Researcher: This site on a Blautia helix-turn-helix transcriptional regulator mixes hydrophobic side chains with amides and charges of both signs. How does an antibody Fv cover the greasy parts without stranding polar groups?

The target is: MGKSPILKESERRICMILKAARVNAGFSQSQVGKVLQVSKSTVSRWERGETPVDEKTKYKLSILYQVDLEQLEFKNQKEK

The starting Fv is: VH: QVQLQESGPGLVAPSQSLSITCTVSGFSSTDGIDNWVRQPPGKGLEWLGMIIFDIMIGYNSALKSRLSISKDNSKSQVFLKMNSLHTDDTARYYCARRGAKRREYWGQGTTLTVSS VL: DIVLTQSPASLSASVGETVTITCRASGNEYYYIAWYQQKQGKSPQLLVYSTTSRADGVPSRFSGSGSGTQYSLKINSLQPEDFGSYYCQHPTPSSNTFGGGTKLEIK

Backbone model:
Amino acid sequence: MGKSPILKESERRICMILKAARVNAGFSQSQVGKVLQVSKSTVSRWERGETPVDEKTKYKLSILYQVDLEQLEFKNQKEK
Amino acid sequence: QVQLQESGPGLVAPSQSLSITCTVSGFSSTDGIDNWVRQPPGKGLEWLGMIIFDIMIGYNSALKSRLSISKDNSKSQVFLKMNSLHTDDTARYYCARRGAKRREYWGQGTTLTVSS
Amino acid sequence: DIVLTQSPASLSASVGETVTITCRASGNEYYYIAWYQQKQGKSPQLLVYSTTSRADGVPSRFSGSGSGTQYSLKINSLQPEDFGSYYCQHPTPSSNTFGGGTKLEIK
């Protein structure tokens, strides 16, 4: 009936979009941390999908990186 | 909707200081990137500086020693100060705000003439 | 600081023609390029951001492209309202600058 989703190459690129958006906008992780008042390590964990990003922060990132929010993909890491 | 309006002195003597105020209306959030840009008569655009989310400020490196950008969110105002004016600072001065989806709002600009 | 070199500085073209304006960045990195249109007596208006993304309400006859040191704005089938000045920009907090501009005039 239905098929299991297959992880596509485009889905892997989506998982990397946050880092690419930052680099294209010309920001270091440290600068993003300063602007959003979080540590550089927190920015790194967002980009690796290890820490969830709240909706307010997602909105600010879309402004900062000059990318539509719908084009920023945030992979949430769930403990379960 | 969103409107930006620059307000400045119009005419200033050399060696004095410029202060221009950008008043932002119709915008419910202070989250944004505010830019100052100038354009001398008949010439191109020159970026002066920006303030990002009221926290990070960047300046044109050639003008940095003379510029100061600040913001008062309670009045919805952004400020540009420039010291030690020269006749070459004669230009139209614009403020602009960048929000989500790269939506940009520009003021109509205000003219500064630096002359004796 | 990077330098953005636009060419040509001025260009005459007829309605219906296709024109391309270029923006060359100093250095050899990837740059985030925006394009602005400024009609005489008006404030600048954003046309393109992130090198290829059209701003809201910008006609599809405008397209941005490029990578590395070379970037372009292409305008297909010029309309009377397209005449004016065009500027590229690298709009980052560490190296913000405009190109020198291109004046597009009716022939």
């Amino acid at each position: 009936m239905g098929k299991s989703p297959i992880l596509k190459e485009s889905e892997r690129r989506i998982c990397m979009i946050l880092k690419a958006a930052r680099v294209n906008a010309g920001f270091s992780q440290s600068q993003v941390g300063k602007v959003l008042q979080v540590s550089k390590s927190t920015v790194s964990r967002w980009e690796r999908g290890e820490t969830p990003v709240d909706e307010k922060t997602k909105y600010k990132l879309s402004i900062l990186y000059q990318v539509d929010l719908e084009q920023l993909e945030f992979k949430n890491q769930k403990e379960k | 909707q969103v409107q930006l309006q620059e307000s400045g002195p119009g005419l200033v003597a050399p060696s004095q200081s410029l202060s221009i105020t950008c008043t932002v209306s119709g915008f419910s959030s202070t989250d944004g990137i505010d830019n100052w840009v100038r354009q001398p008569p008949g010439k191109g655009l020159e970026w002066l500086g920006m303030i990002i989310f009221d926290i990070m400020i960047g300046y044109n490196s050639a003008l940095k020693s003379r510029l100061s950008i600040s913001k008062d969110n309670s009045k919805s105002q952004v400020f540009l100060k420039m010291n030690s004016l020269h006749t070459d600072d004669t230009a139209r001065y614009y403020c602009a705000r960048r929000g989500a989806k790269r939506r940009e709002y520009w003021g109509q600009g205000t003219t500064l003439t630096v002359s004796s | 600081d990077i330098v953005l070199t636009q060419s040509p500085a001025s260009l005459s073209a007829s309605v219906g023609e296709t024109v391309t304006i270029t923006c060359r960045a100093s250095g050899n990195e990837y740059y985030y390029i925006a394009w602005y249109q400024q009609k005489q007596g008006k404030s600048p208006q954003l046309l393109v951001y992130s090198t290829t993304s059209r701003a809201d309400g910008v006609p599809s006859r405008f397209s941005g492209s490029g990578s590395g040191t070379q970037y372009s704005l292409k305008i297909n089938s010029l309309q009377p309202e397209d005449f004016g000045s065009y500027y590229c920009q690298h709009p980052t907090p560490s190296s913000n600058t405009f190109g020198g501009g291109t004046k597009l005039e009716i022939k």

Modeller: We can compare variants with the baseline, the best design so far. All structures and effects come from comparing computed complexes, not from measurement. Numbering runs sequentially along each chain. Binder residues carry VH or VL, and unprefixed residues are the target's.

Researcher: VL Y32 in CDR-L1 lies against Q66 and hydrogen-bonds to it. What does VL Y32→F do?

Modeller: It is predicted to boost binding and becomes the baseline. The pose shifts and the ring settles against V23, N24, A25 and G26, though VL Y49 loses its hydrogen bond to D68. Dropping the hydroxyl may free the ring to cover this stretch.

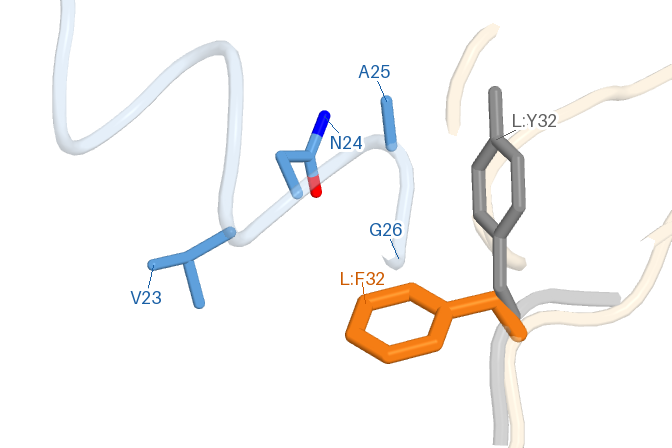
VL Y32→F beside target V23, N24, A25 and G26, with the old side chain gray, the new one orange and target residues blue. The close-ups each come from a single predicted structure, whose polar contacts are dashed; the description keeps to bonds found in a majority of the models.

Researcher: VH F53 in CDR-H2 contacts V35, L36, K60 and I63, while framework VL Y49 touches Q66. What about VH F53→D with VL Y49→S?

Modeller: The modelled interface deteriorates sharply. In a shifted pose, the aspartate forms a salt bridge with K60 and the serine hydrogen-bonds to D68. These polar links probably cannot repay the lost aromatic packing, but the two mutations are not separable here.

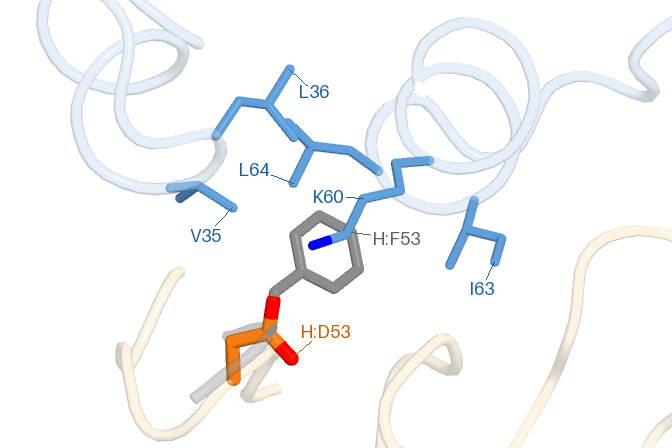
VH F53→D with target V35, L36, K60, I63 and L64.

Researcher: And VH A100→L in CDR-H3, where alanine touches Y59?

Modeller: That is expected to reduce affinity. Leucine keeps Y59 and adds I63, so the contacts do not explain the loss.

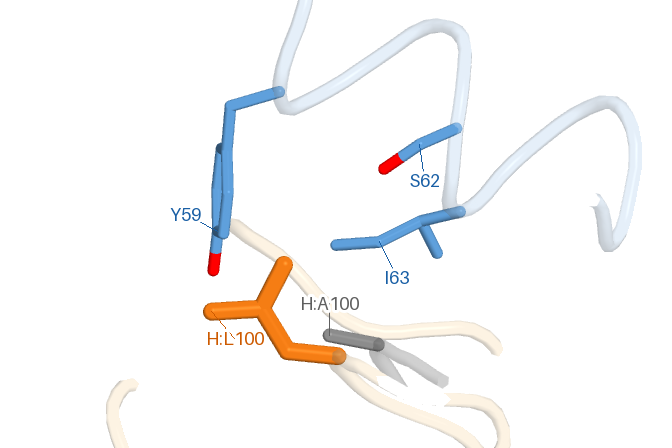
VH A100→L near target Y59, S62 and I63.

Researcher: VH D31 in CDR-H1 also rests against Y59. How does VH D31→E fare?

Modeller: It is predicted to be harmful. Glutamate still touches Y59, and VH M56 gains Q31. The charge is unchanged, so the longer, more flexible side chain may simply fit less well.

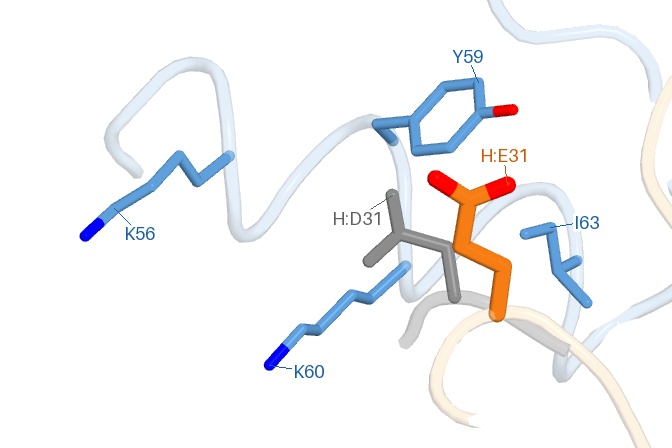
VH D31→E near target K56, Y59, K60 and I63.

Researcher: What if that aspartate beside Y59 takes the mutation VH D31→P?

Modeller: This is predicted to diminish binding. Proline touches K60 instead of Y59. It removes a negative charge near a lysine and constrains the backbone, and either could matter.

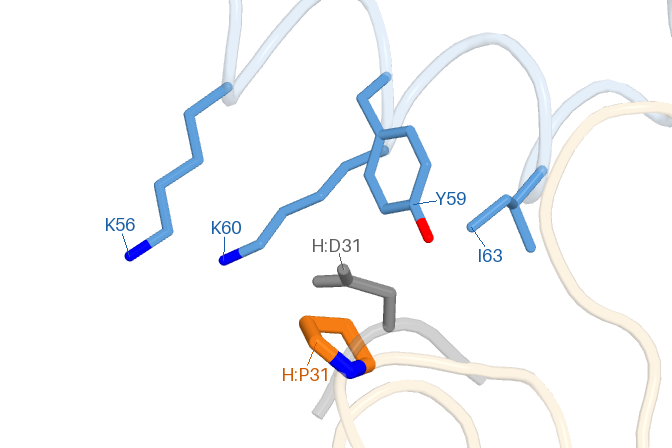
VH D31→P near target K56, Y59, K60 and I63.

Researcher: Take VH T30→S with VH F53→R. The CDR-H1 threonine grazes K60, and the phenylalanine sits among V35, L36, K60 and I63.

Modeller: The pair is expected to reduce affinity. The pose moves, serine makes no lasting contact, and arginine lies against Q37 instead. Leaving the hydrophobic patch uncovered is a plausible cause, although the serine may contribute.

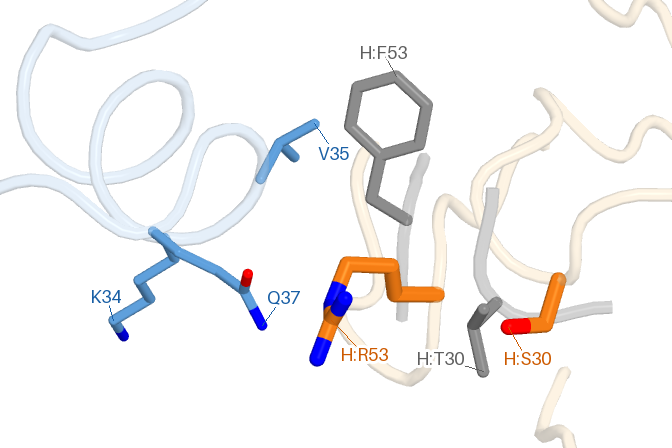
VH F53→R and VH T30→S, with target K34, V35 and Q37.

Researcher: How about VH F53→Y on that same patch, together with VL F32→D, replacing the ring along V23 to G26?

Modeller: A large drop in affinity is predicted. Tyrosine keeps V35 and K60 but loses L36 and I63, while aspartate only brushes N24. Both positions become more polar and lose packing, so either could be responsible.

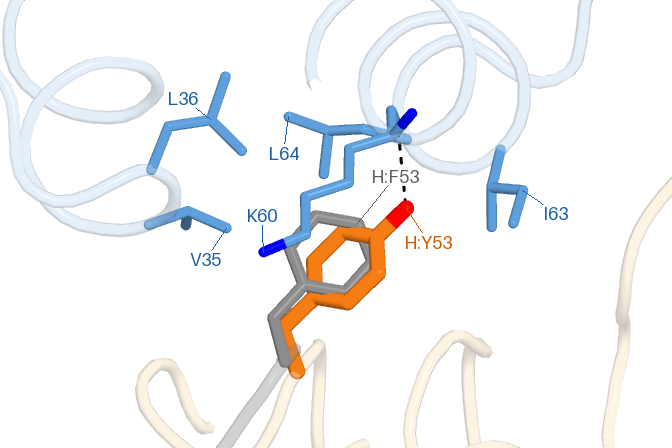
VH F53→Y with target V35, L36, K60, I63 and L64.

Researcher: VH K101 in CDR-H3 makes only glancing contact with D68 and E70. What happens with VH K101→P?

Modeller: The modelled interface improves, and this mutation joins the baseline. Proline nestles against Q66 and V67 as the pose shifts. VL F32 gains M16 and a backbone hydrogen bond to N24, though VH A100 leaves Y59. The lysine was apparently doing little, and proline may hold the loop in a useful shape.

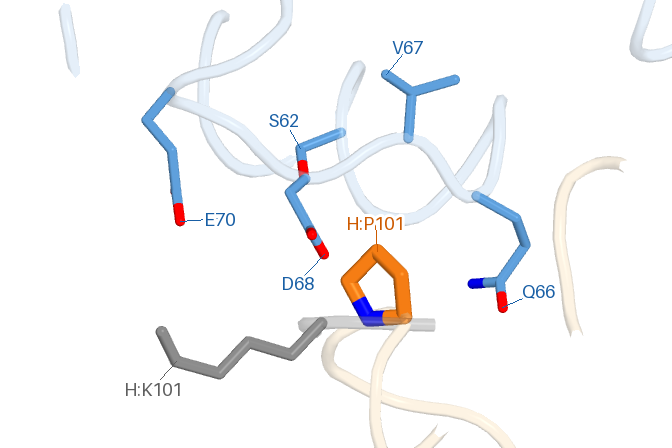
VH K101→P with target S62, Q66, V67, D68 and E70.

Researcher: VL P93 in CDR-L3 leans on F27. What is the effect of VL P93→A?

Modeller: It is predicted to be very harmful. Alanine retains F27 and adds a backbone hydrogen bond to A25, but the VL F32 bond to N24 and a salt bridge between VH R102 and D68 disappear. Such scattered losses suggest that proline helps set the docking geometry.

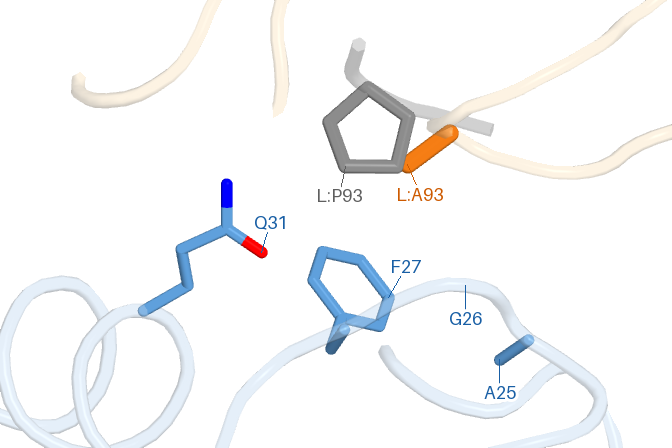
VL P93→A near target A25, G26, F27 and Q31.

Researcher: In this baseline, VH D31 just skims K60 and I63. What about VH D31→Y?

Modeller: The modelled interface deteriorates markedly. Tyrosine reaches I63, but VL F32 loses A25 and its bond to N24, and VH I55 loses Q37. Since glutamate and proline also fall short, the position seems to prefer a side chain both short and acidic.

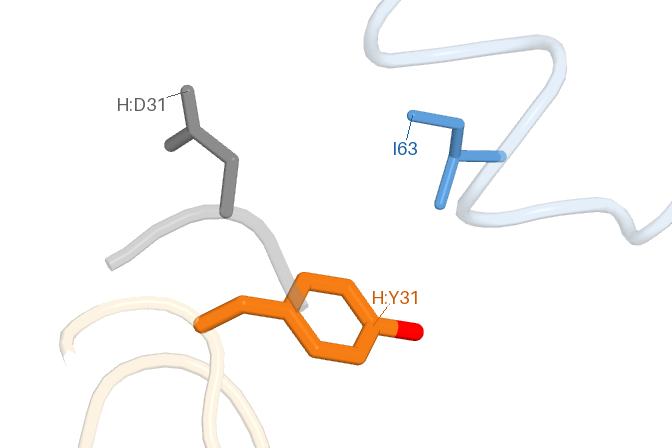
VH D31→Y beside target I63.

Researcher: VH P101 contacts Q66 and V67. How does VH P101→L compare?

Modeller: Affinity is expected to fall. Leucine touches the same residues, while VL T92 loses G26. With both lysine and leucine behind proline, backbone constraint looks more important here than hydrophobicity alone.

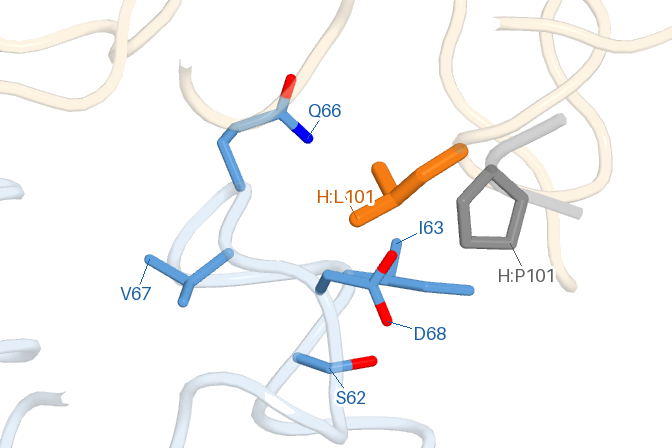
VH P101→L with target S62, I63, Q66, V67 and D68.

Researcher: And VL P93→M, at the proline against F27?

Modeller: That is predicted to diminish binding, though less than alanine does. Methionine keeps F27, but VL F32 loses A25 and its bond to N24, and VL T92 loses G26. Touching F27 seems insufficient without proline's rigid ring.

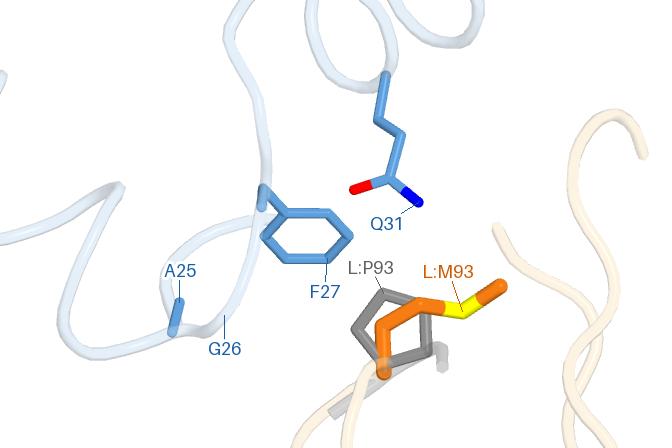
VL P93→M near target A25, G26, F27 and Q31.

Researcher: VH I55 in CDR-H2 touches K34, V35 and Q37, whereas VL E29 in CDR-L1 has no stable partner. What do VH I55→R and VL E29→V do together?

Modeller: They are predicted to be helpful, and both enter the baseline. Arginine stays against V35 and Q37 and hydrogen-bonds to Q37, while valine grazes N24. Elsewhere, VH D31 forms a salt bridge with K60 and the VH G99 backbone bonds to Y59, although VL F32 gives up its bond to N24. Arginine's aliphatic stem and polar tip plausibly suit this edge of the patch, but neither mutation can be credited alone.

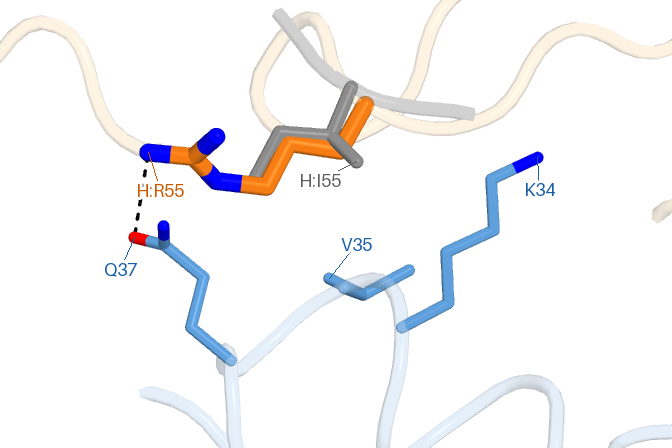
VH I55→R with target K34, V35 and Q37.

Researcher: VL S53 in CDR-L2 has only a faint contact with Q71. What comes of VL S53→R?

Modeller: It is predicted to be harmless but brings no clear gain, so the baseline stands. Arginine lies against Q71 and forms a salt bridge with D68, yet also approaches the positive R13. Attraction and repulsion may roughly cancel.

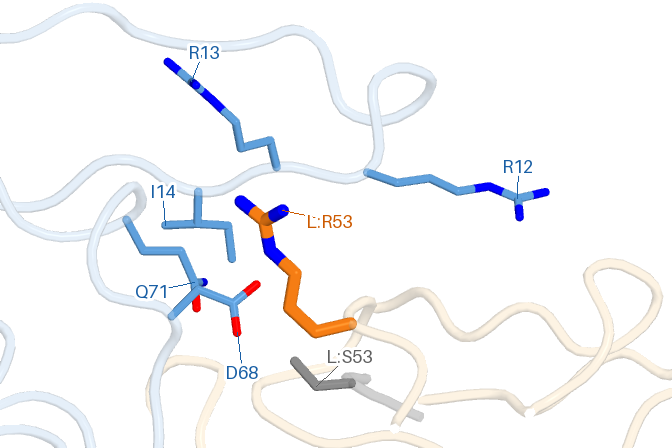
VL S53→R among target R12, R13, I14, D68 and Q71.

Researcher: Suppose VL S53→R, at that serine near Q71, comes with VL F32→L, where the ring now contacts N24, A25 and Q66.

Modeller: The combination is expected to reduce affinity. Arginine pairs with D68 and E70, but leucine keeps only A25. Because the arginine alone is about neutral, leucine is the likelier cause, probably because it covers less than the flat ring.

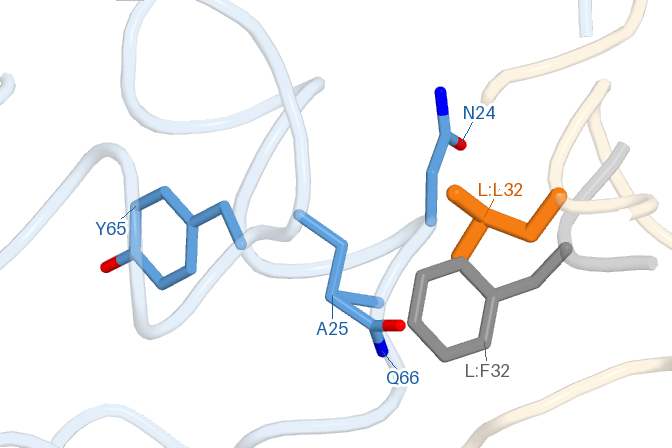
VL F32→L near target N24, A25, Y65 and Q66.

Researcher: VH M56 in CDR-H2 lies across F27, Q31 and V35. How does VH M56→L do?

Modeller: The modelled interface is essentially unchanged, and methionine stays. Leucine meets the same residues, suggesting that either medium-sized hydrophobic side chain serves.

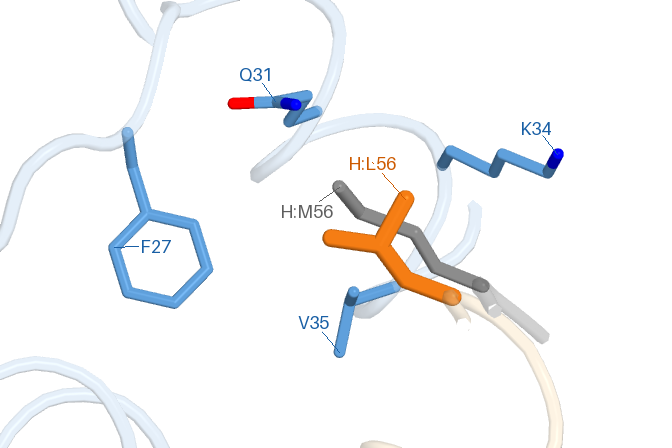
VH M56→L with target F27, Q31, K34 and V35.

Researcher: Which design comes out best overall?

Modeller: The one carrying VH I55→R, VH K101→P, VL E29→V and VL Y32→F. Its interface is confidently modelled, and it is predicted to bind far better than the starting Fv.

Its sequence is: VH: QVQLQESGPGLVAPSQSLSITCTVSGFSSTDGIDNWVRQPPGKGLEWLGMIIFDRMIGYNSALKSRLSISKDNSKSQVFLKMNSLHTDDTARYYCARRGAPRREYWGQGTTLTVSS VL: DIVLTQSPASLSASVGETVTITCRASGNVYYFIAWYQQKQGKSPQLLVYSTTSRADGVPSRFSGSGSGTQYSLKINSLQPEDFGSYYCQHPTPSSNTFGGGTKLEIK

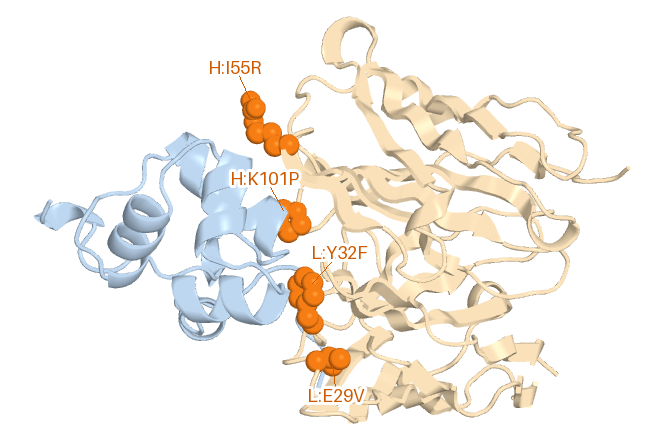
The final complex, with the target pale blue, the binder pale orange and side chains that differ from the start as orange spheres.

Researcher: So what does this target want from a binder?

Modeller: The predictions favor hydrophobic cover at the centre. VH F53 spans V35, L36, K60, I63 and L64, flanked by VH I33, VH I52 and methionine or leucine at VH 56. They also favor phenylalanine at VL 32 against N24, A25 and Q66, and prolines at VH 101 and VL 93, against the Q66 loop and F27 respectively.

Around that centre, the favored design matches polar partners. The short acid VH D31 meets K60, VH R55 and VH R98 hydrogen-bond to Q37 and Q66, and VH R102 and VL Y49 engage D68, with the arginine also reaching E70.

The models argue against replacing either proline or VH D31, and against leucine at VH 100. Polar replacements for VH F53 also look risky, though they appear only in paired mutations. Above all, avoid trading aromatic packing or loop shape for an extra salt bridge or hydrogen bond, since a new contact alone does not reliably improve predicted binding.